# Nanobody design against a Eucalyptus sialate O-acetylesterase domain protein

The target is a sialate O-acetylesterase domain-containing protein from Eucalyptus grandis.

Target sequence: MVSRATAAVKSGGTIRALLWYQGESDTVVQADAEAYRTNMEKLIGDIRTDLNSPSLLIIQVALASGEGKFVDTVRSAQLGITLPNVKCVDAKGLDLKRDRLHLTTTSQVRLGSMLADAFLASR

Starting nanobody, numbered sequentially along the chain: QVQLVESGGGLVRTGGSLRLSCAASGSISSRYYFKWYRQAPGLQREWIATITSDGDIYYASSVEGRFTGSRENEETVYLYLNNLEPEDTAVYYCEVVDKYYGRSYWGQGTQVTVSS

All structures and binding outcomes here are computed predictions, with none measured experimentally.

## CDR2 and CDR3

Problem 1. Does Asp54Lys, in the binder's CDR2, weaken or strengthen predicted binding?

Solution. It weakens it. The edit reverses a charge, but neither the starting design nor the variant docks reliably, so contacts cannot explain the loss. The start remains the incumbent, the best design so far.

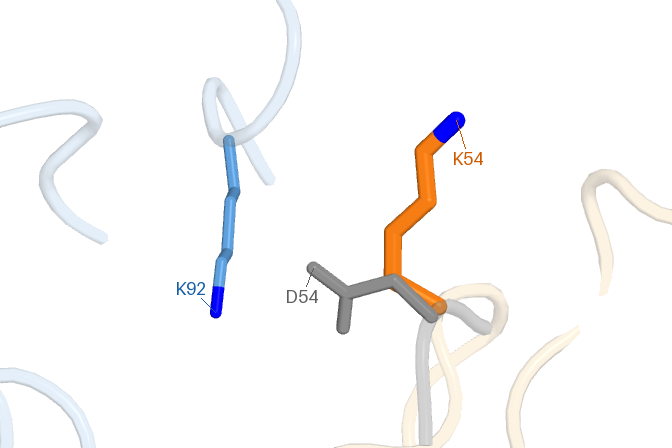
Asp54Lys near target Lys92, with the old side chain gray, the new one orange and target residues blue. Only one of the repeated predictions is pictured each time, with dashes for its possible hydrogen bonds; some don't hold up in repeat predictions, and the text doesn't count them.

Problem 2. Does Thr52Pro, also in CDR2, make the nanobody a weaker binder in the model?

Solution. Yes, a weaker one. Proline removes a hydroxyl and a backbone hydrogen-bond donor, but placement stays uncertain, leaving the cause open.

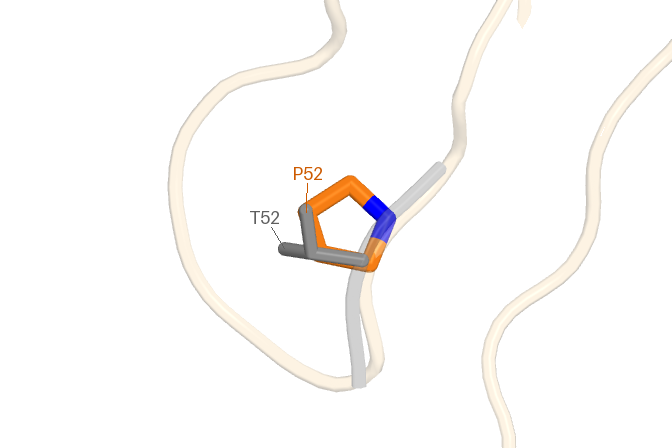
Thr52Pro, with the old binder laid onto the new pose and no target residue close enough to draw.

Problem 3. Does Tyr100Ile, in CDR3, leave predicted affinity intact?

Solution. No, it drops. An aromatic ring gives way to a smaller, branched side chain, with no dependable pose before or after.

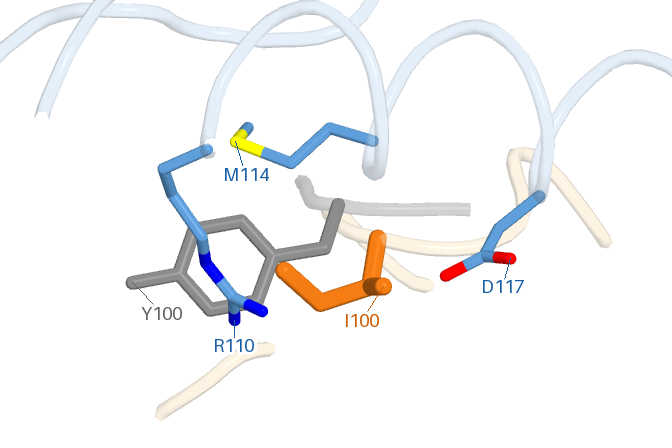
Tyr100Ile with target Arg110, Met114 and Asp117.

Problem 4. Is Lys99Ile, in CDR3, harmful or helpful to the modelled complex?

Solution. Harmful. Trading a flexible, positive side chain for a hydrophobic one leaves the docking unresolved, so no particular contact can be blamed.

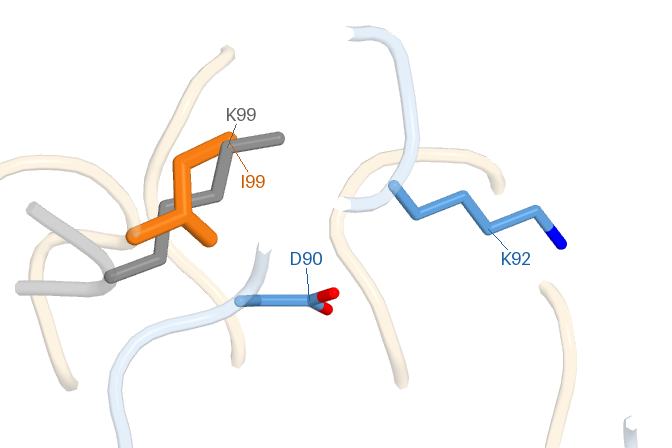
Lys99Ile with target Asp90 and Lys92.

Problem 5. Is Asp98Asn, in CDR3, expected to weaken or strengthen binding?

Solution. To strengthen it, and this variant becomes the incumbent. The nanobody now settles into a defined pose, although Asn98 makes no consistent contact with the target. The benefit is presumably indirect: removing the charge while keeping the size may favor a useful loop shape.

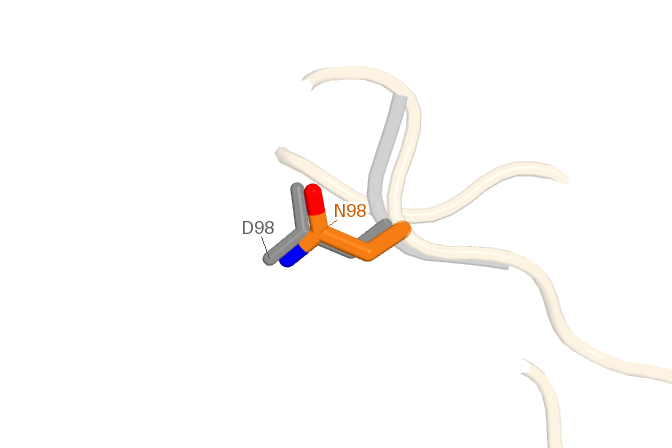
Asp98Asn, with no target residue close enough to draw.

## Aromatic residues and their neighbors

Problem 6. Does Asp56Gln, in CDR2, make the incumbent a weaker predicted binder?

Solution. Yes, weaker. Asp56 forms a salt bridge with target Lys92 while lying near the like-charged target Asp72. Glutamine removes that repulsion and keeps a hydrogen bond to Lys92, so the contacts alone do not settle why it fares worse.

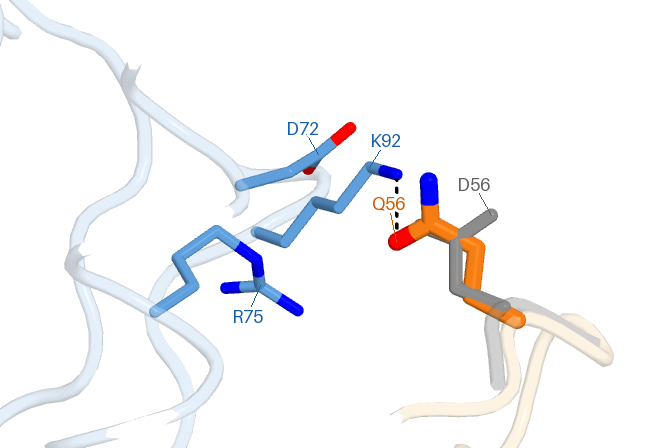
Asp56Gln with target Asp72, Arg75 and Lys92.

Problem 7. Does computed affinity stay intact with Tyr33Trp, in CDR1?

Solution. No, it falls sharply. Tyr33 rests against target Leu79 and hydrogen-bonds to the backbone of target Cys88. With tryptophan, the pose becomes unreliable. The larger ring, lacking a hydroxyl, probably cannot do both jobs in the same space.

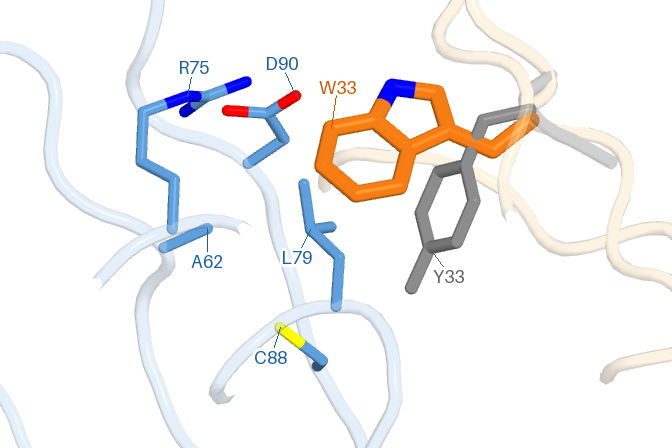
Tyr33Trp laid onto the earlier design's pose, with target Arg75, Leu79, Cys88 and Asp90.

Problem 8. Is Tyr100Trp, in CDR3, predicted to harm or help the complex?

Solution. To harm it. Tyr100 lies against Arg110 and Met114 on a target helix, whereas the tryptophan variant has no trustworthy pose. Since isoleucine also fared worse, tyrosine's particular shape may matter more than hydrophobicity.

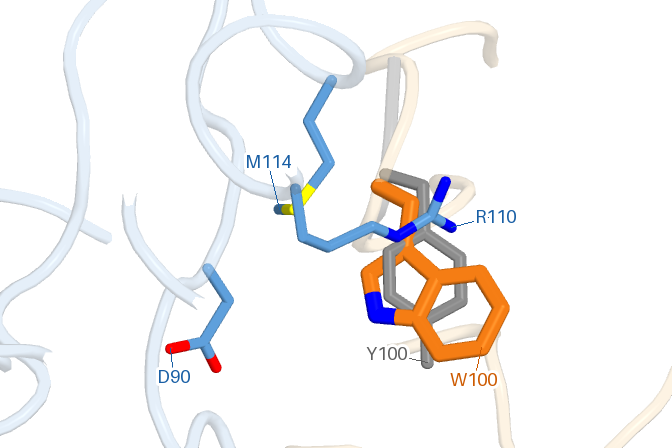
Tyr100Trp with target Asp90, Arg110 and Met114.

Problem 9. Does Tyr58Trp, in CDR2, weaken or strengthen modelled binding?

Solution. It weakens it greatly. Tyr58 hydrogen-bonds to target Asp72 and Arg75 and packs against Asp72, Ser76 and Leu79, all on one helix. Tryptophan unsettles the pose, plausibly because it cannot reproduce that pairing of a flat ring with a polar tip.

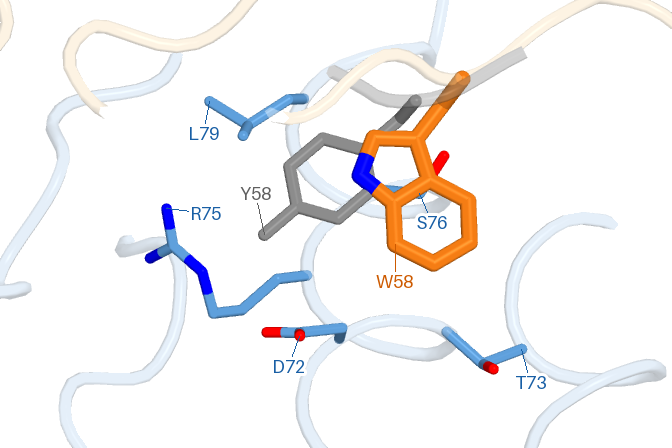
Tyr58Trp with target Asp72, Arg75, Ser76 and Leu79.

Problem 10. Does Thr52Leu, in CDR2, make this a weaker binder in the prediction?

Solution. Yes, far weaker. Thr52 only grazes target Arg75 and Leu79, yet leucine leaves the nanobody without a clear placement. A light contact need not mean spare room, and threonine's small size or hydroxyl may support the loop.

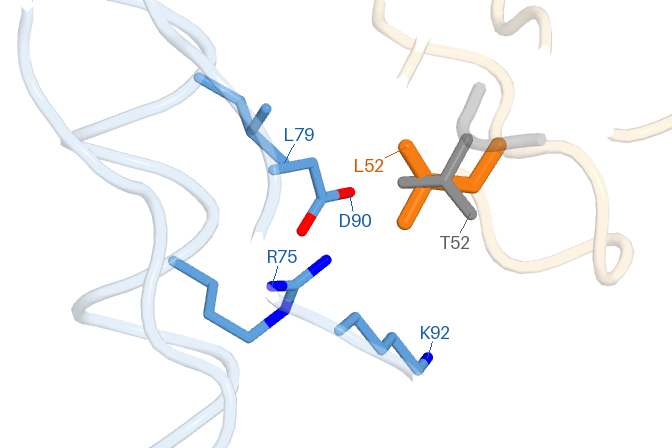
Thr52Leu with target Arg75, Leu79, Asp90 and Lys92.

Problem 11. Does Gly102Val, in CDR3, leave expected affinity intact?

Solution. No, it drops steeply. Gly102 brushes the target strand at Lys87, Cys88 and Val89, and with valine the defined pose is lost. A branched side chain may be too bulky so near the strand.

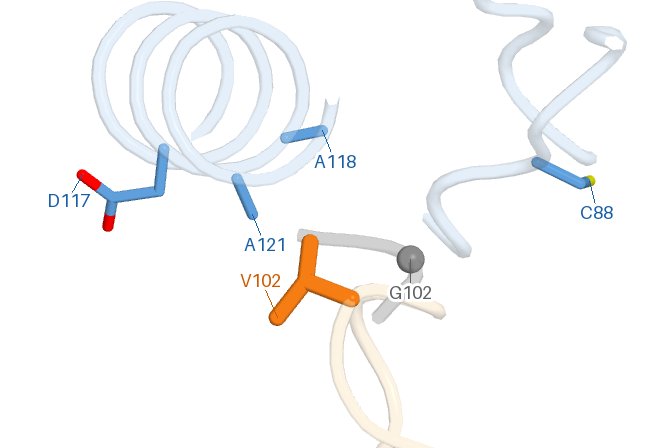
Gly102Val with target Cys88, Asp117, Ala118 and Ala121.

## The CDR2 face

Problem 12. Is Asp56Thr harmful or helpful to the predicted complex?

Solution. Neither; it is roughly neutral, and the incumbent keeps Asp56. Threonine gives up the salt bridge, making only faint contact with target Lys92, but also removes the repulsion with target Asp72. These effects may cancel. The salt bridge thus looks dispensable, and its loss alone cannot explain glutamine's poorer result.

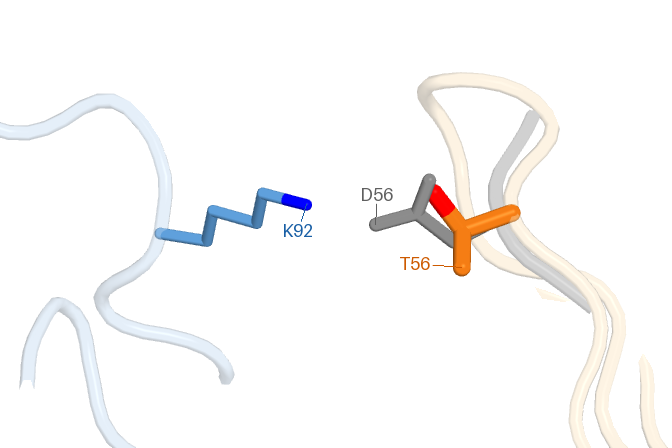
Asp56Thr with target Lys92.

Problem 13. Does Thr52Ile weaken or strengthen computed binding?

Solution. It weakens it severely. Threonine's light contact with target Arg75 and Leu79 gives way to uncertain docking. Isoleucine shares threonine's branching near the backbone, so that feature is apparently not enough.

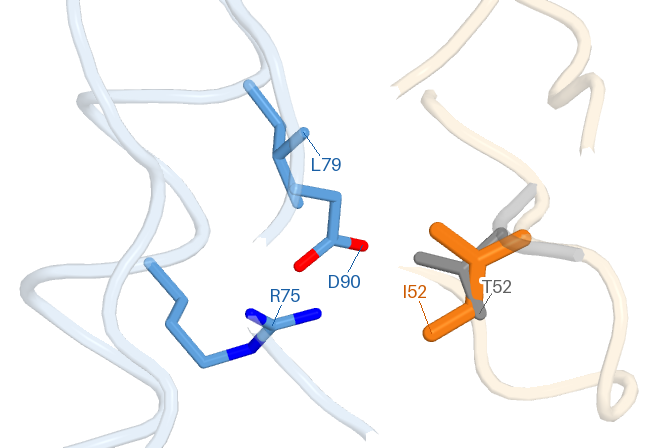
Thr52Ile laid onto the earlier design's pose, with target Arg75, Leu79 and Asp90.

Problem 14. Is Tyr58Ser predicted to make the incumbent a weaker binder?

Solution. Yes, much weaker, and no reliable pose remains. Serine keeps a hydroxyl but is probably too short to reach target Asp72 and Arg75 or cover Ser76 and Leu79. Together with the tryptophan trial, this suggests the site needs both tyrosine's ring and its hydroxyl.

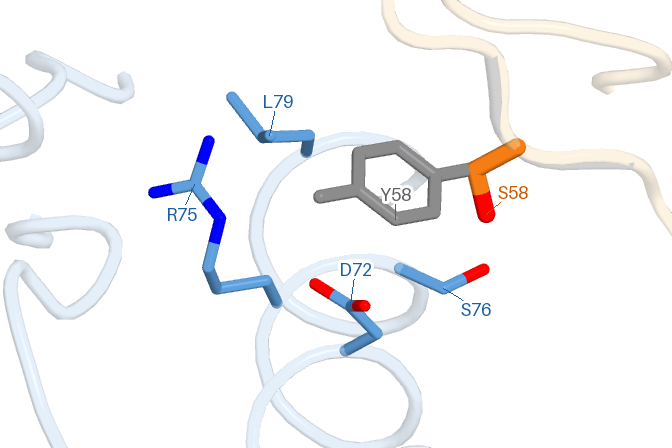
Tyr58Ser laid onto the earlier design's pose, with target Asp72, Arg75, Ser76 and Leu79.

## CDR3 and the adjoining CDR2

Problem 15. Does Tyr101Thr, in CDR3, leave modelled affinity intact?

Solution. No, it actually rises greatly, and the edit joins Asp98Asn in the incumbent. Tyr101 presses on target Asp117, Ala118 and Ala121, while Thr101 only skims target Val89, Asp117 and Ala118. Elsewhere, binder Lys35 gains packing against target Gly80. The large ring may have been propping the nanobody away from a better fit.

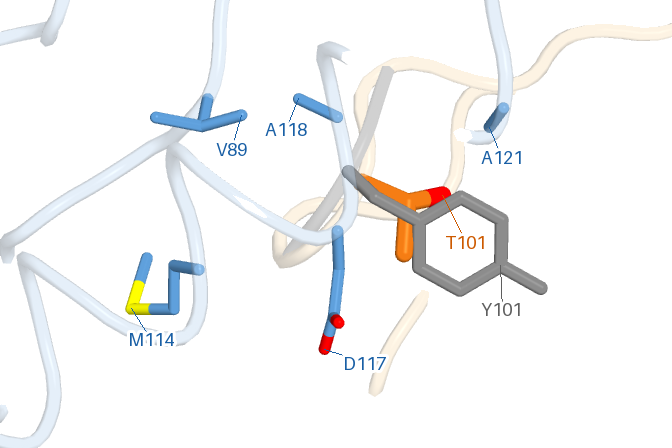
Tyr101Thr with target Val89, Met114, Asp117, Ala118 and Ala121.

Problem 16. Is Gly102Ala expected to be harmful or helpful to the complex?

Solution. Helpful, and it is carried forward. Alanine keeps glycine's glancing contacts with target Lys87, Cys88 and Val89 and adds one with Ala118. Binder Tyr58 also gains packing against target Arg75. A methyl group may fill a small gap or steady the loop where valine was too large, though valine was tried beside Tyr101 rather than Thr101.

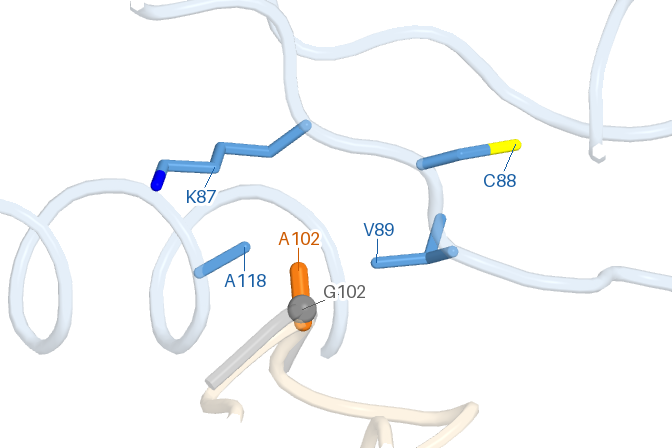
Gly102Ala with target Lys87, Cys88, Val89 and Ala118.

Problem 17. On this incumbent, does Thr52Ile weaken or strengthen predicted binding?

Solution. It weakens it, although this time the pose survives. Ile52 lightly touches target Arg75 and Leu79, as threonine does, and also Asp90. However, binder Lys35 loses its hydrogen bond to the backbone of target Ile81, binder Asp54 its packing against target Lys92, and binder Tyr58 its packing against target Arg75. The extra bulk seems to shift the surrounding interface.

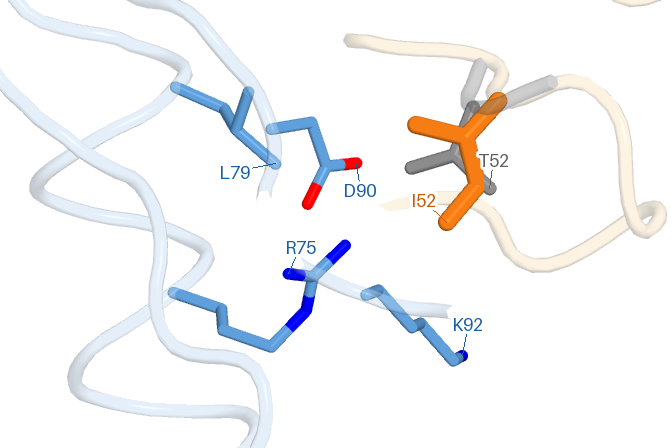
Thr52Ile with target Arg75, Leu79, Asp90 and Lys92.

## What this target wants

The best design overall is Asp98Asn/Tyr101Thr/Gly102Ala, which has a confidently modelled interface and is predicted to bind far better than the start.

Final sequence: QVQLVESGGGLVRTGGSLRLSCAASGSISSRYYFKWYRQAPGLQREWIATITSDGDIYYASSVEGRFTGSRENEETVYLYLNNLEPEDTAVYYCEVVNKYTARSYWGQGTQVTVSS

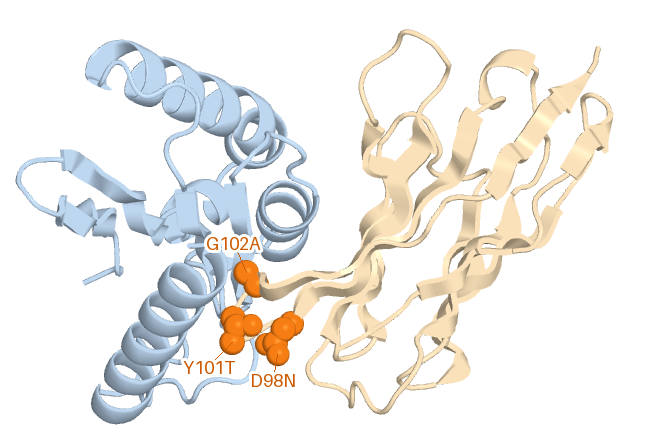
The whole final complex, with the target pale blue, the binder pale orange and side chains that differ from the start as orange spheres.

The predictions favor tyrosines at binder positions 33 and 58, both packed against target Leu79. Tyr33 also hydrogen-bonds to the target's Cys88 backbone, and Tyr58 to its Asp72 and Arg75. A third tyrosine, at position 100, suits target Met114.

Several positions that were never edited support this center. Binder Lys35 hydrogen-bonds to the target backbone at Leu79 and Ile81, and binder Thr50 does so at Leu79. In the framework, Tyr37 rests on target Thr82, and Trp47 on target Arg37, Gly80 and Thr82.

Around target Lys92, binder Asp54 and Asp56 both form salt bridges, although position 56 tolerated threonine. Binder Lys99 pairs backbone to backbone with target Asp90 and hydrogen-bonds to the Lys92 backbone.

Elsewhere the predictions favor compact side chains: neutral asparagine at binder position 98, threonine at 52 and 101, and alanine at 102. They disfavor tryptophan at 33, 58 or 100, serine at 58, isoleucine at 99 or 100, lysine at 54 and glutamine at 56. They also argue against proline or larger hydrophobic residues at 52, tyrosine at 101 and valine at 102.